# A minibinder against a PemK/MazF family toxin

The target was a type II toxin-antitoxin system toxin of the PemK/MazF family, from Hyphomicrobiales. The binding site was made mostly of loops, supported by a few strands. All structures and binding outcomes described here were computed, and none was measured.

Target sequence: MRLPENPGPGLVLCYAYLWKREFEAGLREGRKDRPAVVVLGRRDLGPTPVLYVAPVSHSPPAASHEAVEIPAIVKRHLGLDAQASFISATELNVFVWPGPDLRPIRRASATEAASVPCHWGYLPRGLFHSLKQAIEQNRQRGAAGVINR

Starting minibinder, 63 residues: MDPAEREVLRRAEERLGGRLSSRDIRRLLFYFRYLGSMEAAIEKLAAAVETFRRMDPDYSIRR

In silico complex, binder last:
Amino acid sequence: MRLPENPGPGLVLCYAYLWKREFEAGLREGRKDRPAVVVLGRRDLGPTPVLYVAPVSHSPPAASHEAVEIPAIVKRHLGLDAQASFISATELNVFVWPGPDLRPIRRASATEAASVPCHWGYLPRGLFHSLKQAIEQNRQRGAAGVINR
Amino acid sequence: MDPAEREVLRRAEERLGGRLSSRDIRRLLFYFRYLGSMEAAIEKLAAAVETFRRMDPDYSIRR
């Protein structure tokens, strides 16, 4: 699996995200690999970066402020699937880069496996700024959870 | 866990002065597979442990 050298805000990773509900049920690993968007990178805490990631799912939010929809054209550009997709704005996972929950974006043969990236690319700036605003608003409401990985 | 993984874990616990959490074991073994070197994996883990201990548990994204 190939890791990007300088992961940063807006990067879409393939990640074994652990939902808050899964964590509260006692799970230590995510049940499914999914796209996850880097929201914040902390490089001021020590020699390794710390990344905060928001999960992508096909489940629509219960309320419009709880997620940001990814437009179909953005999904095509990144190589994501065609199903309606939503970035949750109410929870994050945080981990030290690189981490054991990173996944390759596709299956590969043994000879190809090392070259497969763990990322699709970057969100457009406008979409990313909408996501950050939604997360900040939910954080101010006390409705943004963070799980350490 | 294979013999090489047991050895890198033993060396890491010696270096860090104690038993590793399950989370830190997962990190160590990931670094070992990724880097292919016991010493490089242990150095990476030590850096990650220090970094993680400094992390603000607050949900802030301002930093």

In the starting model, the binder's helix 2 lay across the target's Pro98–Gly99–Pro100 loop, with target Met1, Leu3, Asp101 and Arg149 around it. Helix 3 covered the target's Leu45–Thr48 loop and its strand residues Val50, Val94 and Val96. Each variant was made from the best design so far, called the template, and compared with it.

## Helix 2 and the Pro98–Pro100 loop

With binder Phe30 changed to Ser, the modelled complex seemed far more loosely bound. The phenyl ring had covered target Met1, Pro98, Gly99 and Pro100, whereas serine reached only Pro100. The binder shifted, and although its Tyr34 moved against target Met1 and Pro98, its Tyr31 lost a hydrogen bond to the Pro98 backbone. Proline rings stack well against aromatic faces, and a small polar side chain probably left too much of this surface bare.

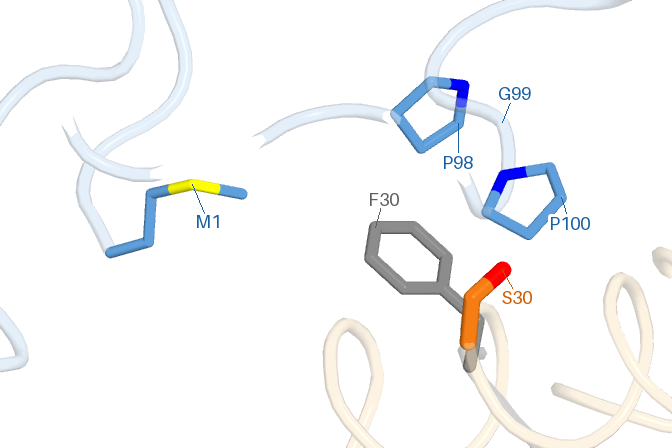
Binder Phe30 to Ser beside target Met1, Pro98, Gly99 and Pro100, with the old side chain in gray, the new one in orange and target residues in blue. The close-ups each come from a single predicted structure, whose polar contacts are dashed; the text goes by what most predictions agree on, which may be fewer bonds.

The variant with binder Arg27 changed to Glu showed a predicted loss of affinity. The arginine had hydrogen-bonded to the backbone of target Arg149, while the glutamate only rested against target Pro100. In the shifted pose, binder Arg23 formed salt bridges with target Glu29 and Asp101, but binder Arg26 left Pro100. A carboxylate cannot replace arginine as a hydrogen-bond donor, and it may also have been unwelcome on this acid-flanked part of the site.

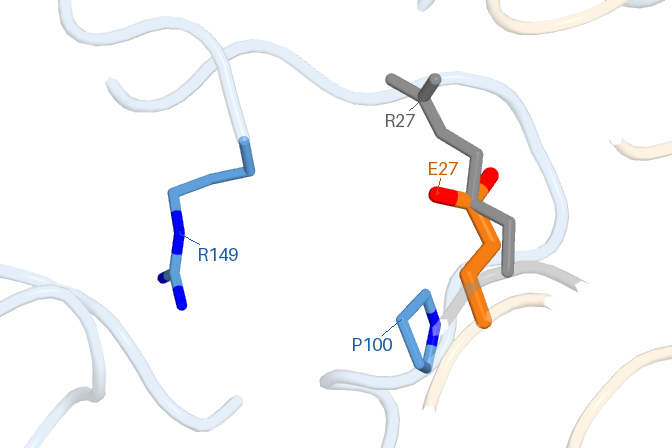
Binder Arg27 to Glu, with target Pro100 and Arg149.

## Helix 3 and the binder's tail

With Ala47 to Tyr applied to the binder, predicted binding was reduced. The alanine had only grazed target Pro47 and Thr48, and the tyrosine did pack against Pro47. However, the binder moved. Its Lys44 gained hydrogen bonds to target Thr48 and the Trp97 backbone, but its Tyr31 lost hold of target Pro98 and its Arg54 stopped packing on target Leu45. The bulky ring seems to have won its contact at the expense of how both helices sat.

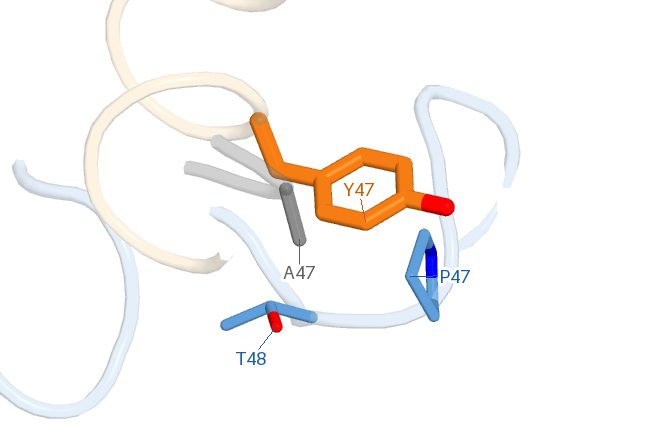
Binder Ala47 to Tyr, with target Pro47 and Thr48.

The variant with binder Arg63 changed to Lys was judged about equivalent to the template in predicted binding. Neither side chain made a lasting contact from this terminal position, and the charge was conserved. Elsewhere, binder Arg26 paired with target Glu29 and binder Arg27 touched target Pro100, without evident benefit. The starting design remained the template.

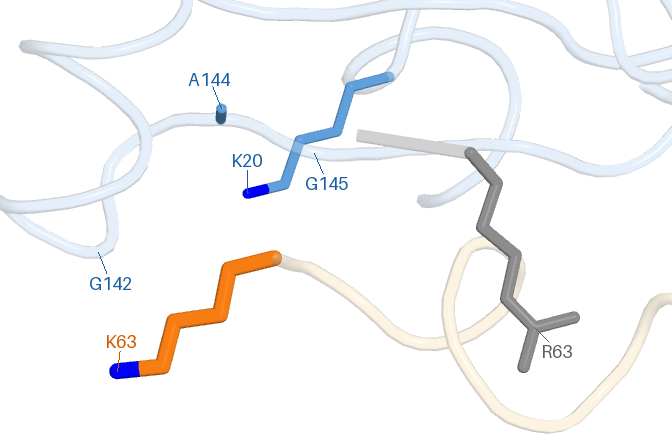
Binder Arg63 to Lys, with the old binder overlaid on the new pose and target Lys20, Gly142, Ala144 and Gly145 drawn.

## The surface around target Met1 and Gly99

When the binder carried Arg26 to Lys, Phe30 to His and Ile61 to Ala together, its hold on the target was predicted to loosen. Lys26 formed a salt bridge with target Glu29, where the arginine had used Asp101. His30 kept to the target's proline loop and hydrogen-bonded to the Gly99 backbone, but lost Met1. Ala61 gave up the isoleucine's contact with target Ile135. The pose also shifted, breaking the bond from binder Tyr31 to target Pro98. Reduced nonpolar contact was a plausible cause, though no single substitution could be blamed.

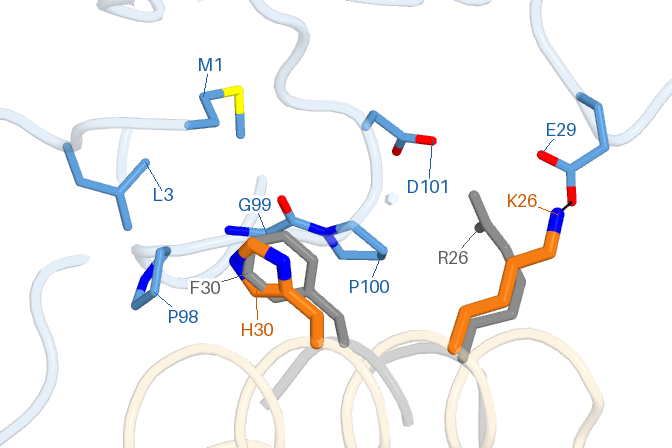
Binder Phe30 to His and Arg26 to Lys, with target Met1, Leu3, Glu29 and Pro98 through Asp101.

Relative to the template, binder Phe30 to Tyr made the predicted interaction weaker. Like histidine, tyrosine kept target Pro98, Gly99 and Pro100, added a hydrogen bond to the Gly99 backbone and lost Met1. This time the substitution stood alone, which suggested that the new bond did not repay the lost packing and the cost of taking a hydroxyl out of water.

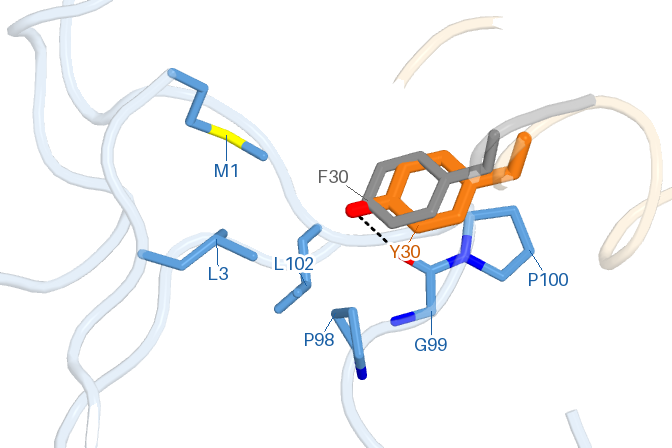
Binder Phe30 to Tyr, with target Met1, Leu3, Pro98, Gly99, Pro100 and Leu102.

## The target's valines and Leu45 loop

With binder Phe52 changed to Met, the modelled complex seemed more tightly bound. Phenylalanine had touched target Val96 and Asn148, and methionine kept only Val96. As the binder resettled, its Glu50 reached target Pro47, its Arg27 packed on Pro100 and its Arg26 paired with Glu29, while its Arg54 lost a hydrogen bond to the Leu45 backbone. A slimmer, flexible hydrophobic side chain may have let helix 3 seat more comfortably. This variant became the template.

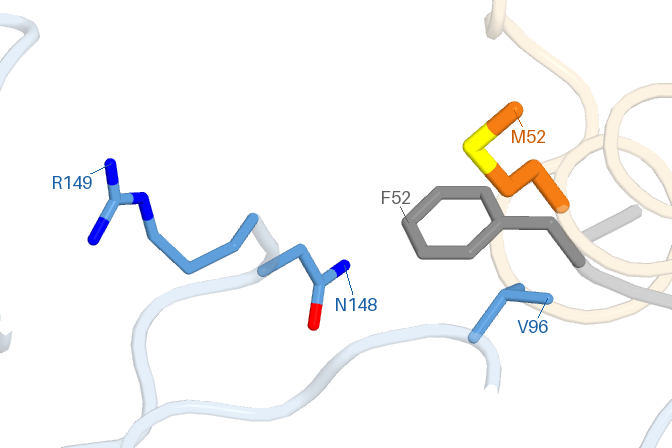
Binder Phe52 to Met, with target Val96, Asn148 and Arg149.

Changing binder Arg54 to Lys left the predicted affinity about level. Arginine had lain against target Leu45 and Gly46, and lysine kept Leu45. Both have a long aliphatic stem, which was probably enough to cover the leucine. Arg54 stayed in the template.

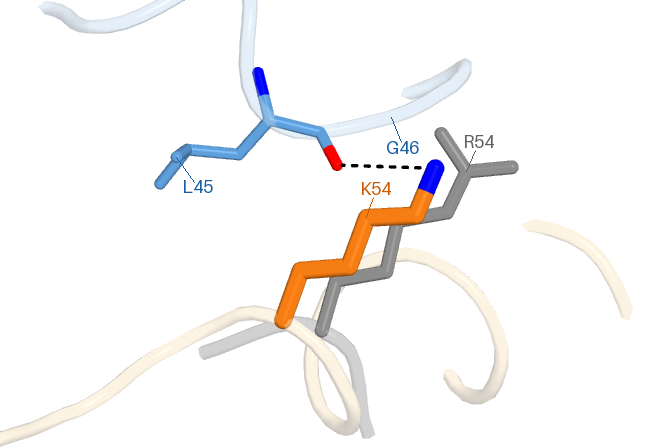
Binder Arg54 to Lys, with target Leu45 and Gly46.

With Arg26 to Tyr, Tyr34 to Leu and Thr51 to Tyr applied to the binder, binding was predicted to be reduced. Tyr26 exchanged the salt bridge to target Glu29 for hydrogen bonds to Arg103 and the Pro100 backbone, and Leu34 preserved the contact with target Leu3. Tyr51 spread over target Leu45, Gly46, Val50 and Val96, but lost the threonine's hydrogen bonds to the side chain and backbone of target Thr48. The binder shifted off target Pro47 and Met1. Crowding at position 51 might explain this, although the variant did not isolate it.

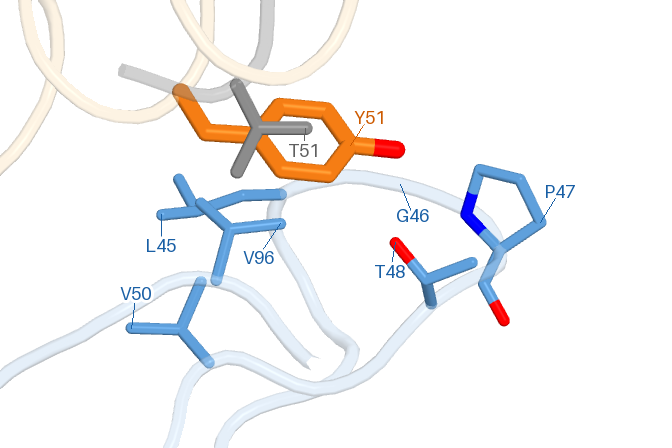
Binder Thr51 to Tyr, with target Leu45, Gly46, Pro47, Thr48, Val50 and Val96.

## The edge near target Leu3

The variant with binder Tyr34 changed to Gln was judged better than the template in predicted binding. Tyrosine had packed against target Leu3, whereas glutamine only brushed Met1 and Leu3. The contacts did not explain the gain, though a smaller, neutral polar residue may simply have suited this edge. Gln34 joined Met52 in the template.

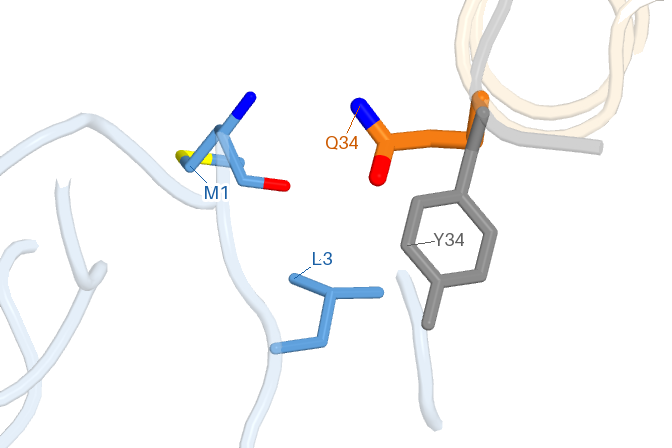
Binder Tyr34 to Gln, with target Met1 and Leu3.

## The patch between target Leu45 and Val94

When the binder carried Arg26 to Lys, Thr51 to Ser and Met55 to Ser, its hold was predicted to loosen. Lys26 reproduced the arginine's contacts with target Glu29 and Pro100. Ser51 kept the hydrogen bonds to target Thr48 but no longer packed on Gly46 or Val96. Ser55 scarcely reached the target, where methionine had covered Leu45, Val50 and Val94, and the pose moved. Since the polar contacts survived, lost hydrophobic packing by helix 3 was the likeliest cause, though the two serines could not be separated.

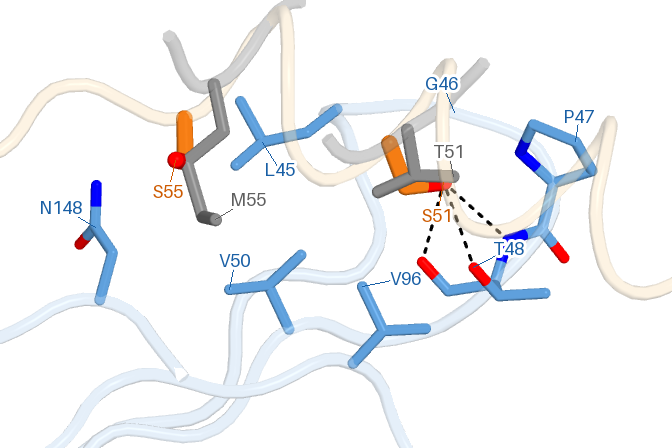
Binder Thr51 to Ser and Met55 to Ser, with target Leu45 through Thr48, Val50, Val96 and Asn148.

Relative to the template, binder Met55 to Leu made the predicted interaction neither clearly stronger nor weaker. Leucine kept target Leu45 and Val94 but missed Val50, and binder Arg54 regained its hydrogen bond to the Leu45 backbone. Either sizeable aliphatic side chain apparently served on this nonpolar patch. Met55 was retained.

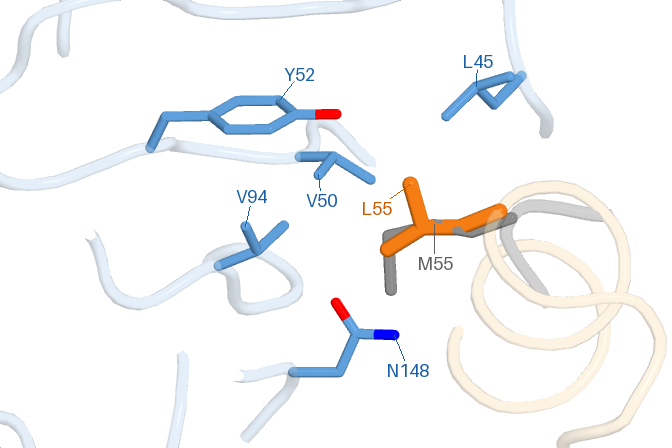
Binder Met55 to Leu, with target Leu45, Val50, Tyr52, Val94 and Asn148.

## The proline loop and its surroundings

With binder Arg26 changed to Glu, Tyr31 to Arg and Gln34 to Lys, the modelled complex seemed far more loosely bound. Glu26 put a negative charge beside target Glu29, where there had been a salt bridge. Arg31 kept the hydrogen bond to the target's Pro98 backbone but lost the ring's packing, and Lys34 lay against target Leu3. Binder Lys44 and Glu50 also came away from target Pro98 and Pro47, respectively. Charge repulsion and poorer cover of the prolines probably both contributed.

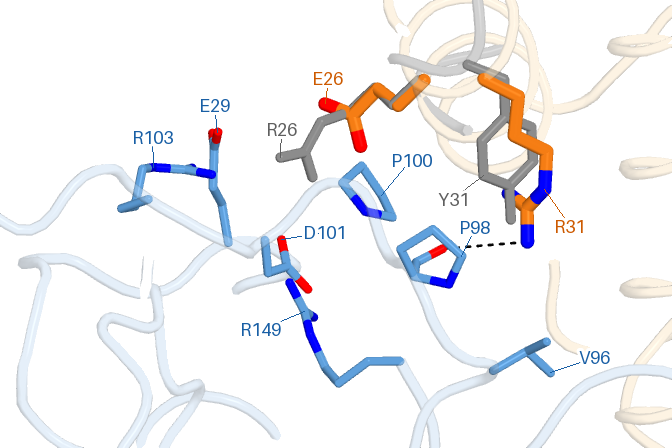
Binder Arg26 to Glu and Tyr31 to Arg, with target Glu29, Val96, Pro98, Pro100, Asp101, Arg103 and Arg149.

The variant combining binder Phe30 to His, Ala48 to Ile and Glu50 to Thr showed a large predicted loss of affinity. In the template, Phe30 had covered the target's proline loop and Met1, Ala48 had sat lightly by target Thr48 and Val96, and Glu50 had touched target Pro47. The variant could not be placed reliably on the target, so there were no trustworthy new contacts to explain the result.

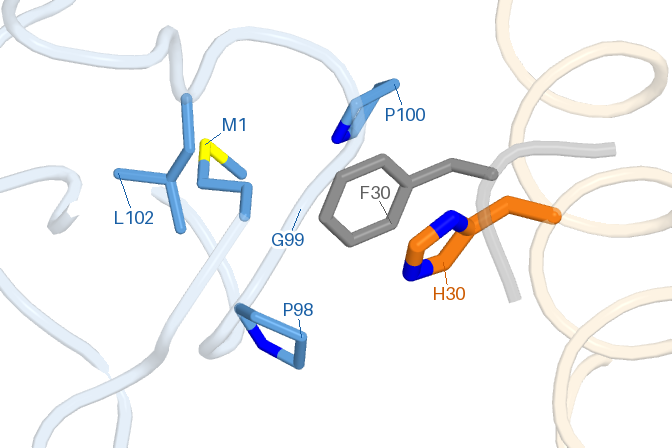
Binder Phe30 to His, with target Met1, Pro98, Gly99, Pro100 and Leu102.

With Phe30 to Trp, Arg33 to Lys and Lys44 to Gln applied to the binder, predicted binding was enhanced. Trp30 kept all of phenylalanine's partners, including target Met1, and extended to Leu3 and Leu102. Position 33 made no lasting contact before or after, and Gln44 only skimmed target Pro98, on which the lysine had packed. Binder Arg27 gained hydrogen bonds to the backbone of target Val96 and Pro98, while salt bridges from binder Arg23 to target Asp101 and from binder Arg26 to target Glu29 were lost. The broad indole was the most plausible source of the gain, but it was never tested alone. All three substitutions entered the template.

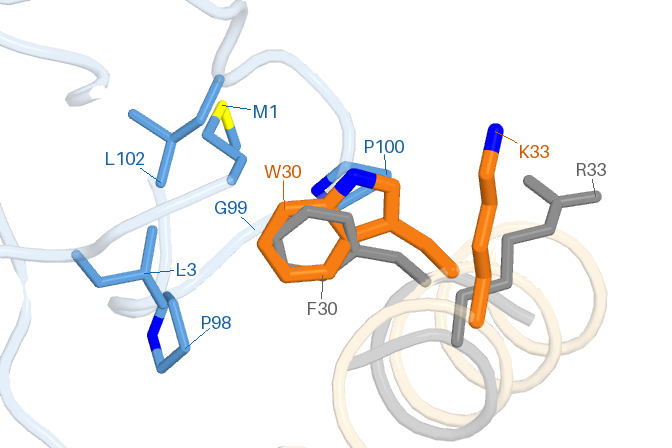
Binder Phe30 to Trp and Arg33 to Lys, with target Met1, Leu3, Pro98, Gly99, Pro100 and Leu102.

The variant with binder Tyr31 changed to Met was judged worse than this template in predicted binding. Methionine still packed on target Pro98 but lost the hydrogen bond to its backbone, and binder Arg27 slipped off target Pro100. Arginine at position 31 had earlier kept the bond without the packing, in a combined variant. Tyrosine's advantage was probably that it supplied both.

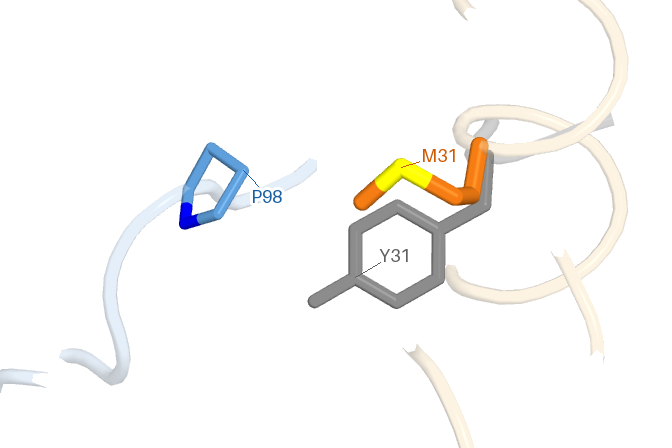
Binder Tyr31 to Met, with target Pro98.

## Target Pro47 and Val96

When the binder carried Ala47 to Asp, Ala48 to Leu and Glu50 to Arg, its hold was predicted to loosen. Asp47 stayed against target Pro47, and Leu48 packed on target Val96, which the alanine had hardly reached. Arg50 left Pro47 and only brushed target Leu45. On helix 2, Arg27 traded its hydrogen bonds to target Val96 and Pro98 for one to the Arg149 backbone, and Trp30 lost target Met1. Added bulk on helix 3 may again have disturbed helix 2, though the responsible substitution was not identified.

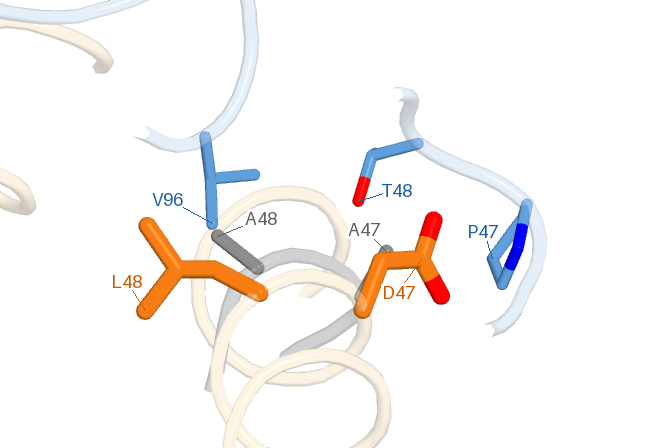
Binder Ala47 to Asp and Ala48 to Leu, with target Pro47, Thr48 and Val96.

## The resulting complex

The best design overall carried Phe30 to Trp, Arg33 to Lys, Tyr34 to Gln, Lys44 to Gln and Phe52 to Met. It was predicted to bind far better than the starting design, with a confidently modelled interface.

Final sequence: MDPAEREVLRRAEERLGGRLSSRDIRRLLWYFKQLGSMEAAIEQLAAAVETMRRMDPDYSIRR

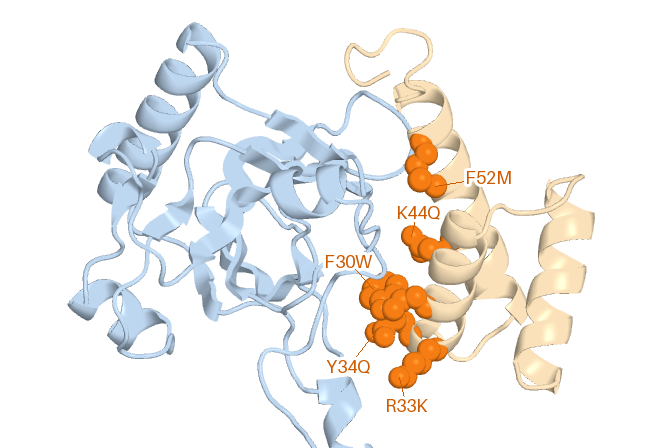
The whole final complex, with the target in pale blue, the binder in pale orange and side chains that differ from the start as orange spheres.

## What this target wants from a binder

On helix 2, the predictions favored a large, mostly nonpolar aromatic residue at position 30, spanning the target's proline loop and Met1, with Trp in the best design. They favored Tyr31 for both packing and hydrogen bonding at target Pro98, Arg27 as a donor to the target backbone, and neutral Gln34 at the edge. Every variant that replaced Arg26 fared worse, although each carried other substitutions.

On helix 3, they favored moderate size: Met52 against target Val96, Met or Leu at 55 on the neighboring hydrophobic patch, and Arg or Lys at 54 along target Leu45. Thr51 combined packing with hydrogen bonds to target Thr48, and its replacements lost one or the other.

The predictions argued against small or more polar residues at binder position 30, acids at 26 and 27, and larger side chains at 47 and 48, although the evidence for 26 and 48 came only from combined variants. A new local contact was seldom worthwhile when it came with poorer cover of the target's prolines and Met1.